# Surface contacts of a nanobody on peptide methionine sulfoxide reductase

The target is a peptide methionine sulfoxide reductase from Gammaproteobacteria, an enzyme family that repairs oxidised methionine. The binder is a nanobody, numbered sequentially along the chain shown.

Target sequence: MTGTPIQTRPARDMARPLPEGSFTVFLRGRPITATLTPRARRAAEALGAAMVVEMELFFSCLLRKRLRFHQADTAPESVLEPVELYPGLSLLFRPIVAEVCNIDTLEGEPPVRTMPAKRADAFIPKWVSIDHRSGDWVGEFGY

Starting binder sequence: QVQLQESGGGLVQAGGSLRLSCAASGNTYGLNAMGWYRQAPGKEREFVAAILGGVDTNYADSVKGRFTISRDNAKNTVYLQMNSLKPEDTAVYYCASLAYDYWGQGTQVTVSS

Everything reported here, structures and outcomes alike, is a model's prediction; nothing has been measured at the bench.

The modelled site combines a greasy patch with positive charge. Phe59, Leu63, Phe123 and Tyr143 of the target offer nonpolar and aromatic surface, while Lys65, Arg119 and Lys126 supply the charge. Exposed backbone at Ser60, Ala98 and Val100 offers hydrogen bonds. In the starting design, CDR1 of the binder reaches this surface through Tyr29, Asn32 and Ala33, CDR2 through Leu52, Asp56 and Asn58, and CDR3 through Leu98 to Asp101. In each round below, mutations are made to the working design, the best version so far, and the result is compared with it.

## 1. N58R

Asn58 sits in CDR2, where its side chain hydrogen-bonds to the backbone of the target's Ala122. The mutation N58R replaces this short, neutral amide with a long, positively charged side chain.

Computed binding goes down, and the working design stays as it was. The model gives no reliable placement for Arg58, so its contacts cannot be read. One likely reason is charge, since the target's Lys126 lies in the same neighbourhood.

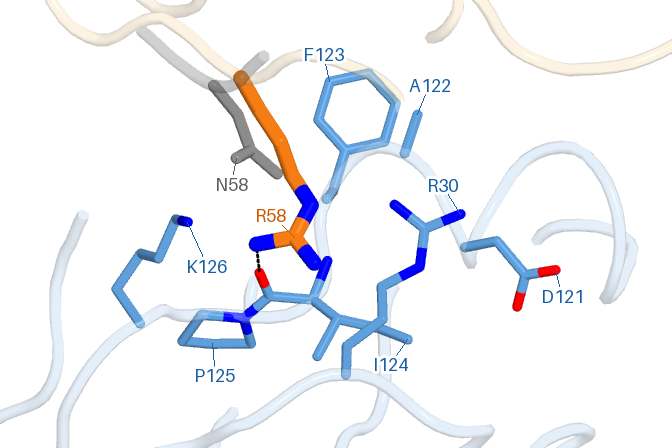
N58R in close-up, with the old side chain gray, the new one orange and target residues blue, including Ala122, Phe123 and Lys126. In every panel, a dashed line is a polar contact in that particular model; the text counts only contacts that most of the models share.

## 2. N32M and A33G

Two neighbouring CDR1 residues change together. The side chain of Asn32 hydrogen-bonds to the backbone of the target's Ser60, and Ala33 rests against Phe59 and Phe123. N32M brings in a longer, nonpolar side chain; A33G removes a methyl group.

With both mutations in place, computed binding goes up, and the pair is carried forward. Met32 now lies against Ser60 and Leu62, and its backbone hydrogen-bonds to that of Ser60. Gly33 retains only a marginal contact with Phe59, and the binder's Tyr29 loses several contacts. The gain may come from matching a nonpolar side chain to Leu62, but the two mutations are not separated.

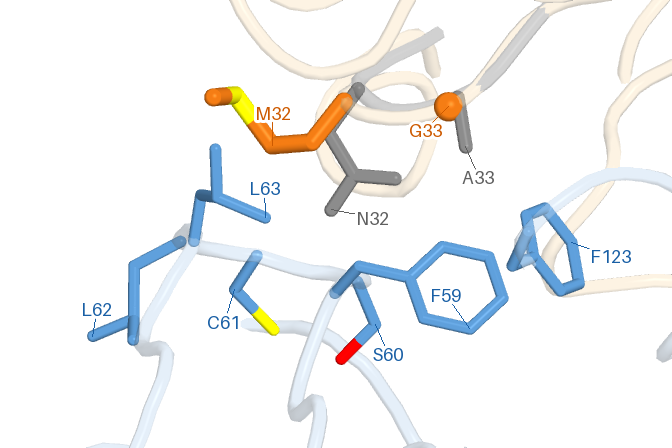
N32M and A33G in close-up, near target residues Phe59, Ser60, Leu62 and Phe123.

## 3. D101Q

Asp101, in CDR3, forms a salt bridge with the target's Arg119. D101Q keeps a polar side chain there but removes its negative charge.

Computed binding falls a long way, so Asp101 remains in the working design. Gln101 has no dependable modelled position. The probable cause is the missing charge: a neutral amide cannot form a salt bridge with Arg119.

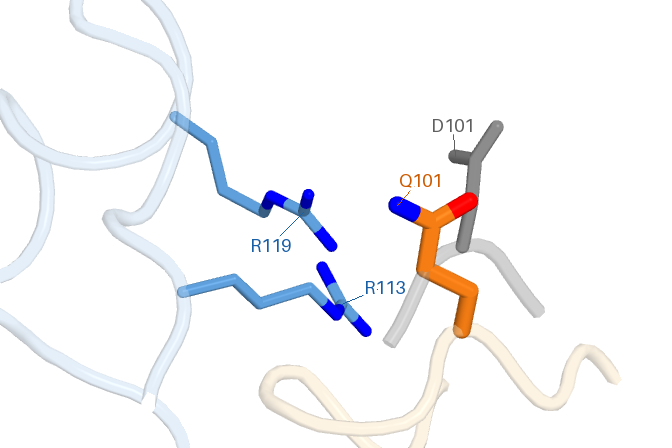
D101Q in close-up, with target residues Arg113 and Arg119.

## 4. L52I

Leu52 of CDR2 reaches into the greasy part of the site, against the target's Phe59, Phe123 and Tyr143. L52I swaps it for an isomer, equally nonpolar and branched closer to the backbone.

The mutation sends computed binding up, and Ile52 joins the working design. It keeps Phe123 and Tyr143, gives up Phe59, and gains Leu57 and Leu63. Nearby, the binder's Tyr29 touches Cys61 and Asn58 hydrogen-bonds to Lys126. As size and polarity barely change, the difference probably lies in side-chain shape.

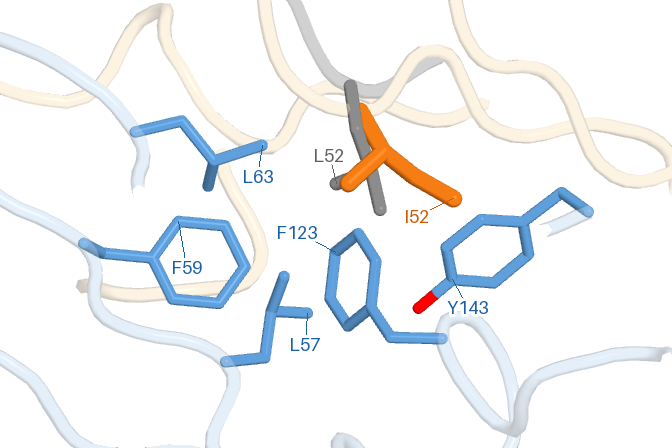
L52I in close-up, among target residues Leu57, Phe59, Leu63, Phe123 and Tyr143.

## 5. L98I

Leu98 opens the CDR3 contact. Its side chain lies on the target's Phe123 and its backbone hydrogen-bonds to Arg119. L98I makes the same isomer swap in this second loop.

Again computed binding goes up, and Ile98 is kept. The backbone hydrogen bond survives, while the side chain now touches Arg119 and Ala122 as well as Phe123. Elsewhere, Tyr29 gains contact with Glu99 and Tyr100 a hydrogen bond to the backbone of Phe59, though Asn58 loses its bond to Lys126. The broader nonpolar contact of Ile98 is a plausible source of the gain.

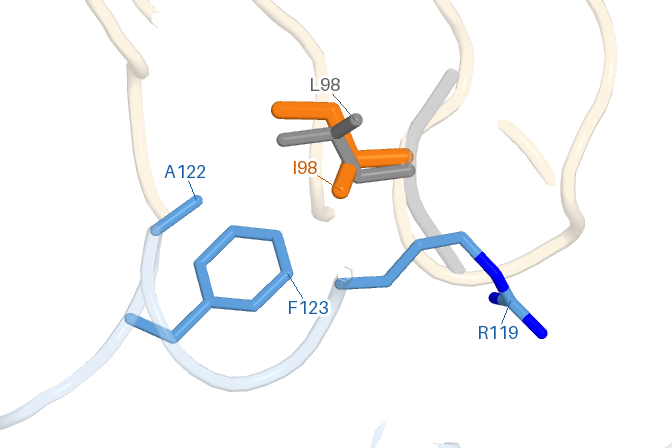
L98I in close-up, with target residues Arg119, Ala122 and Phe123.

## 6. D56F

Asp56, in CDR2, pairs its negative charge with the target's Lys65 and also rests against Tyr143. D56F exchanges that charge for a large aromatic ring.

This costs a great deal of computed binding, and the working design keeps Asp56. Phe56 does lie on Leu63 and Lys65, but the salt bridge is gone. So are two neighbouring hydrogen bonds, from Thr57 to Lys126 and from Asn58 to the backbone of Ile124. The likely lesson is that packing against Lys65 does not make up for losing an opposite charge.

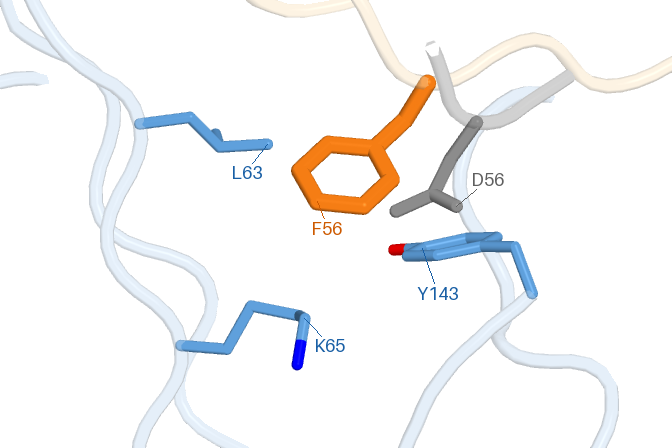
D56F in close-up, beside target residues Leu63, Lys65 and Tyr143.

## 7. I52Y and G53Y

Two adjacent CDR2 positions change at once. Ile52 packs against the target's Phe123 and Tyr143, while Gly53 has only a slight contact with Leu63. I52Y and G53Y put a bulky aromatic side chain at each.

Computed binding drops sharply, and neither mutation is carried forward. The model settles on no trustworthy position for either tyrosine. Two large rings side by side may simply need more room than this part of the site allows, but the round cannot say which one does the harm.

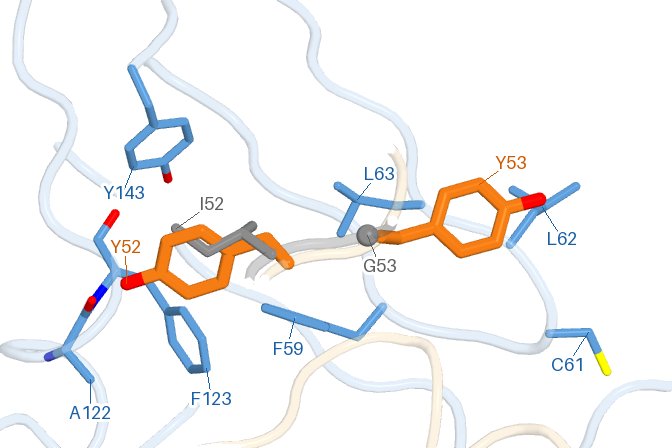
I52Y and G53Y in close-up, laid onto the earlier design's pose near target residues Phe59, Leu63, Phe123 and Tyr143.

## 8. I98V

Ile98 now touches the target's Arg119, Ala122 and Phe123, with its backbone hydrogen-bonded to Arg119. I98V trims one carbon from the side chain and keeps its branched, nonpolar character.

Computed binding holds level, and Ile98 stays in the working design. Val98 keeps the backbone hydrogen bond and the contacts with Arg119 and Phe123, losing only Ala122. The two side chains are probably similar enough in size and polarity to serve equally well.

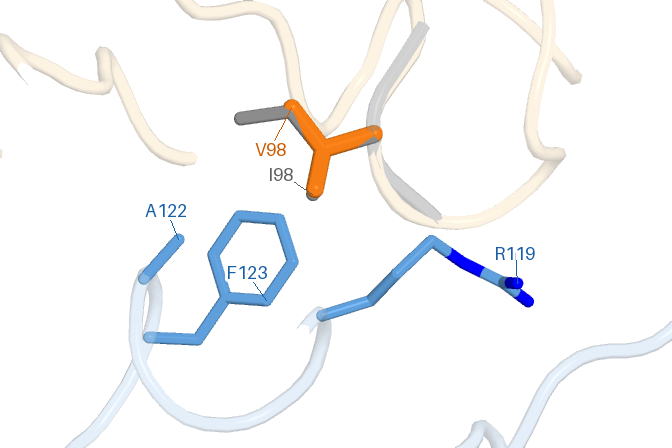
I98V in close-up, with target residues Arg119, Ala122 and Phe123.

## 9. Y100E

Tyr100 does two jobs in CDR3: its ring packs on the target's Val97, and its side chain hydrogen-bonds to the backbone of Phe59 and Ala98. Y100E puts a smaller, negatively charged side chain in its place.

The result is a steep fall in computed binding, and Tyr100 stays. Glu100 makes none of the tyrosine's contacts. Its backbone hydrogen-bonds to Arg119, but the equivalent bond from Ala99 disappears. The loss plausibly reflects a charged, non-aromatic side chain being a poor match for Val97.

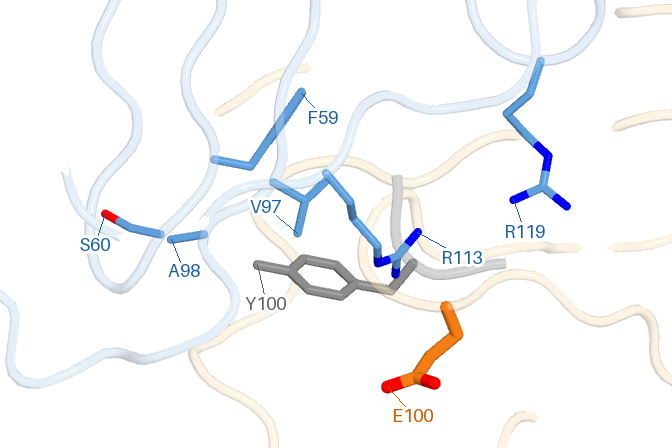
Y100E in close-up, around target residues Phe59, Val97, Ala98 and Arg119.

## 10. M32E and D56V

This round alters CDR1 and CDR2 together. Met32 lies on the target's Leu62 and Leu63; Asp56 holds its salt bridge with Lys65 and touches Tyr143. M32E introduces a negative charge, while D56V removes one.

Computed binding goes down, and by a wide margin; the working design is unchanged. Glu32 keeps only Leu63, and Val56 has little more than a graze of Tyr143. Tyr29 also loses its contacts with Cys61 and Glu99. Losing the charge opposite Lys65 probably contributes, as D56F alone is also very harmful, but the share due to M32E remains unknown.

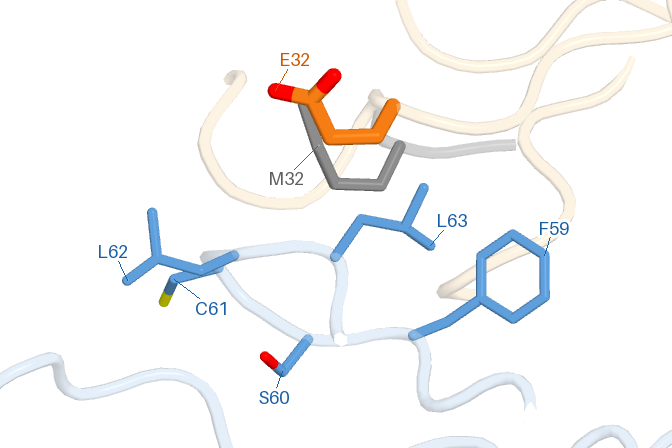
M32E in close-up, near target residues Ser60, Leu62 and Leu63.

## 11. I52M

Position 52 is tested again, this time alone. Ile52 rests on the target's Phe123 and Tyr143, and I52M replaces it with a longer, more flexible nonpolar side chain.

Despite the modest chemical change, computed binding falls heavily, and Ile52 is retained. Met52 still touches both Phe123 and Tyr143, so its own contacts do not explain the drop. Losses appear around it instead: Tyr29 gives up Glu99, and Asn58 its hydrogen bond to the backbone of Ile124. Whether these cause the fall is unclear.

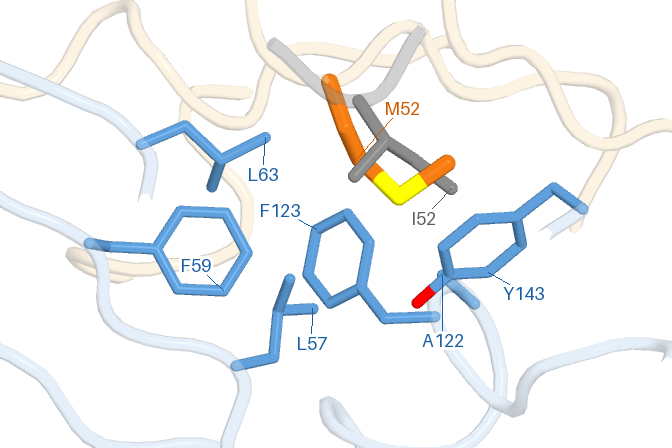
I52M in close-up, with target residues Leu57, Leu63, Phe123 and Tyr143.

## 12. G54N

Gly54 lies in CDR2 but makes no steady contact with the target. G54N adds a small polar side chain at this position.

Computed binding goes up, and Asn54 enters the working design. Like the glycine, it has no steady contact with the target, and no other contact changes. The modelled interface therefore offers no explanation for the improvement.

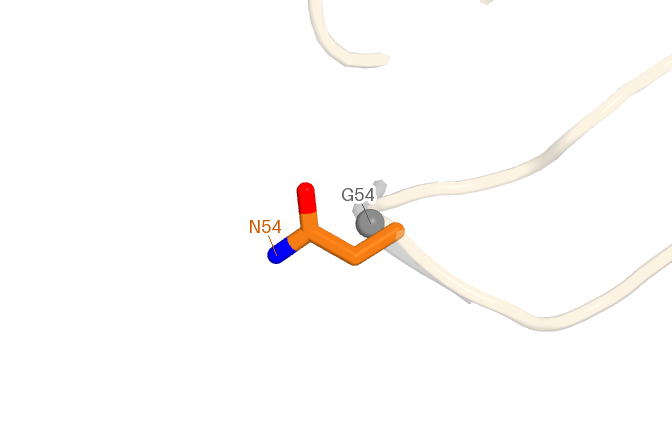
G54N in close-up, with no target residue near enough to be drawn.

## 13. Y59F

Tyr59, also in CDR2, has no steady contact with the target. Y59F removes its hydroxyl group and leaves the ring.

There is no real change in computed binding, and the working design keeps Tyr59. Phe59 of the binder makes no steady contact either, which fits a position where losing one polar group matters little.

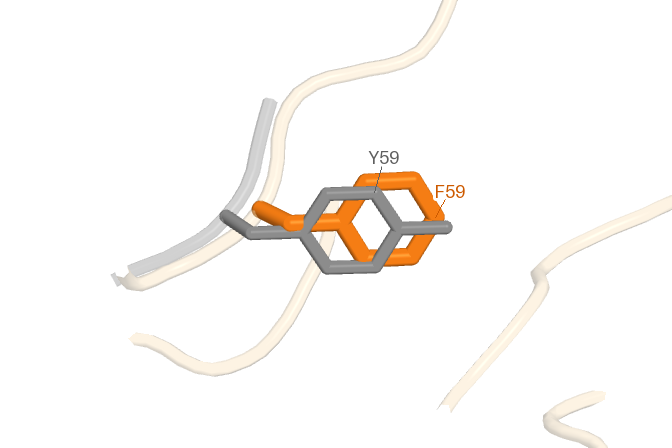
Y59F in close-up, with no target residue near enough to be drawn.

## 14. D56Y and D101W

Both of the binder's acidic anchors change here. Asp56 pairs with the target's Lys65 and Asp101 with Arg119. D56Y and D101W replace them with large aromatic side chains.

Computed binding collapses, and both aspartates stay. Tyr56 packs on Leu63, Lys65 and Tyr143, and Trp101 on Pro116 and Arg119, so contact is plentiful, yet both salt bridges are lost. The backbone hydrogen bond from Ile98 to Arg119 goes too. Loss of charge is the likely common thread, consistent with D56F and D101Q, although this round does not divide the damage.

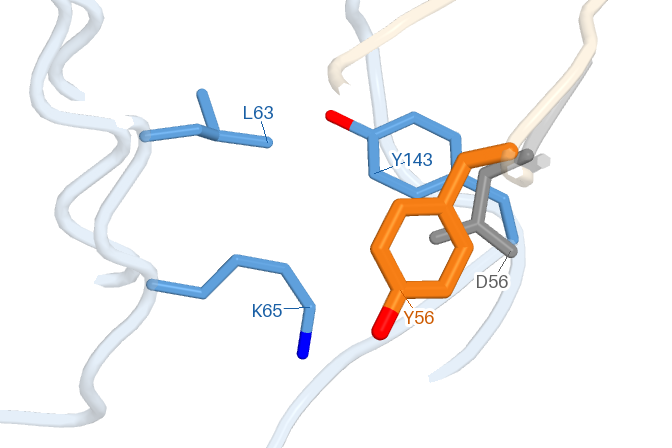
D56Y in close-up, with target residues Leu63, Lys65 and Tyr143.

## 15. A50I

Ala50, at the start of CDR2, only just reaches the target's Ala122. A50I gives it a much larger nonpolar side chain.

Computed binding goes down, and Ala50 is retained. Ile50 does gain packing on Ala122 and Phe123. In exchange, the binder loses the salt bridge from Glu44 to Lys118, the contact of Phe47 with Ala122 and the backbone hydrogen bond from Thr57 to Lys126. The added bulk may be disturbing these neighbours.

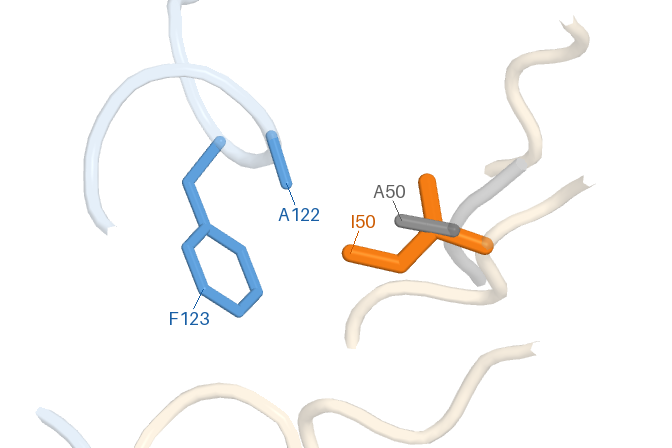
A50I in close-up, with target residues Ala122 and Phe123.

## 16. The final design

The best design overall is the one reached with G54N. It carries N32M, A33G, L52I, G54N and L98I, and its computed binding is far above that of the starting nanobody.

Final binder sequence: QVQLQESGGGLVQAGGSLRLSCAASGNTYGLMGMGWYRQAPGKEREFVAAIIGNVDTNYADSVKGRFTISRDNAKNTVYLQMNSLKPEDTAVYYCASIAYDYWGQGTQVTVSS

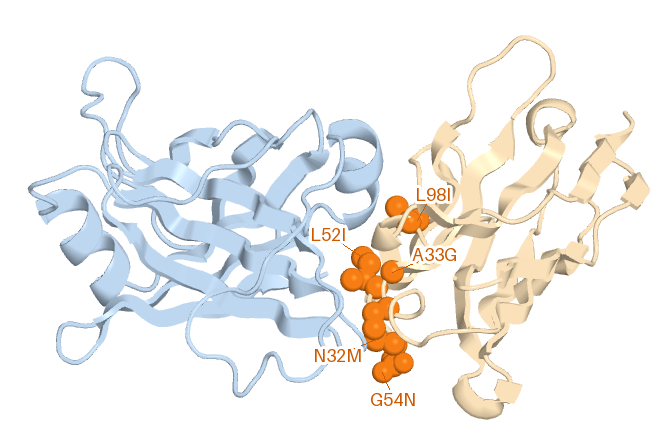
The whole final complex, with the target pale blue, the binder pale orange and the side chains that differ from the start as orange spheres.

## 17. What this target wants from a binder

The predictions favor a binder that answers the site's positive charges with acids and fills its greasy patch with well-shaped, medium-sized side chains. Asp56 opposite Lys65 and Asp101 opposite Arg119 are the charged anchors. Every replacement tried at either position is costly, including aromatic ones that still pack, though some were tested only in pairs.

Tyr100 combines an aromatic ring on Val97 with hydrogen bonds to the target's backbone, and glutamate cannot replace it. Position 52 favors isoleucine over leucine and, more strongly, over methionine; tyrosine was tried only alongside G53Y. Position 98 accepts isoleucine or valine about equally, with isoleucine ahead of leucine.

At position 32, methionine suits the leucines of the target, but its benefit was seen only together with A33G, and the harm of glutamate only together with D56V. Asn58 is better left in place than changed to arginine, and position 50 is better kept small. Asn54 helps for reasons the contacts do not show, while position 59 tolerates either tyrosine or phenylalanine.

The changes to avoid are those that remove the acids facing Lys65 and Arg119, add positive charge at position 58, or force bulk into position 50. More contact is not always better here: several variants gain packing and still lose computed binding.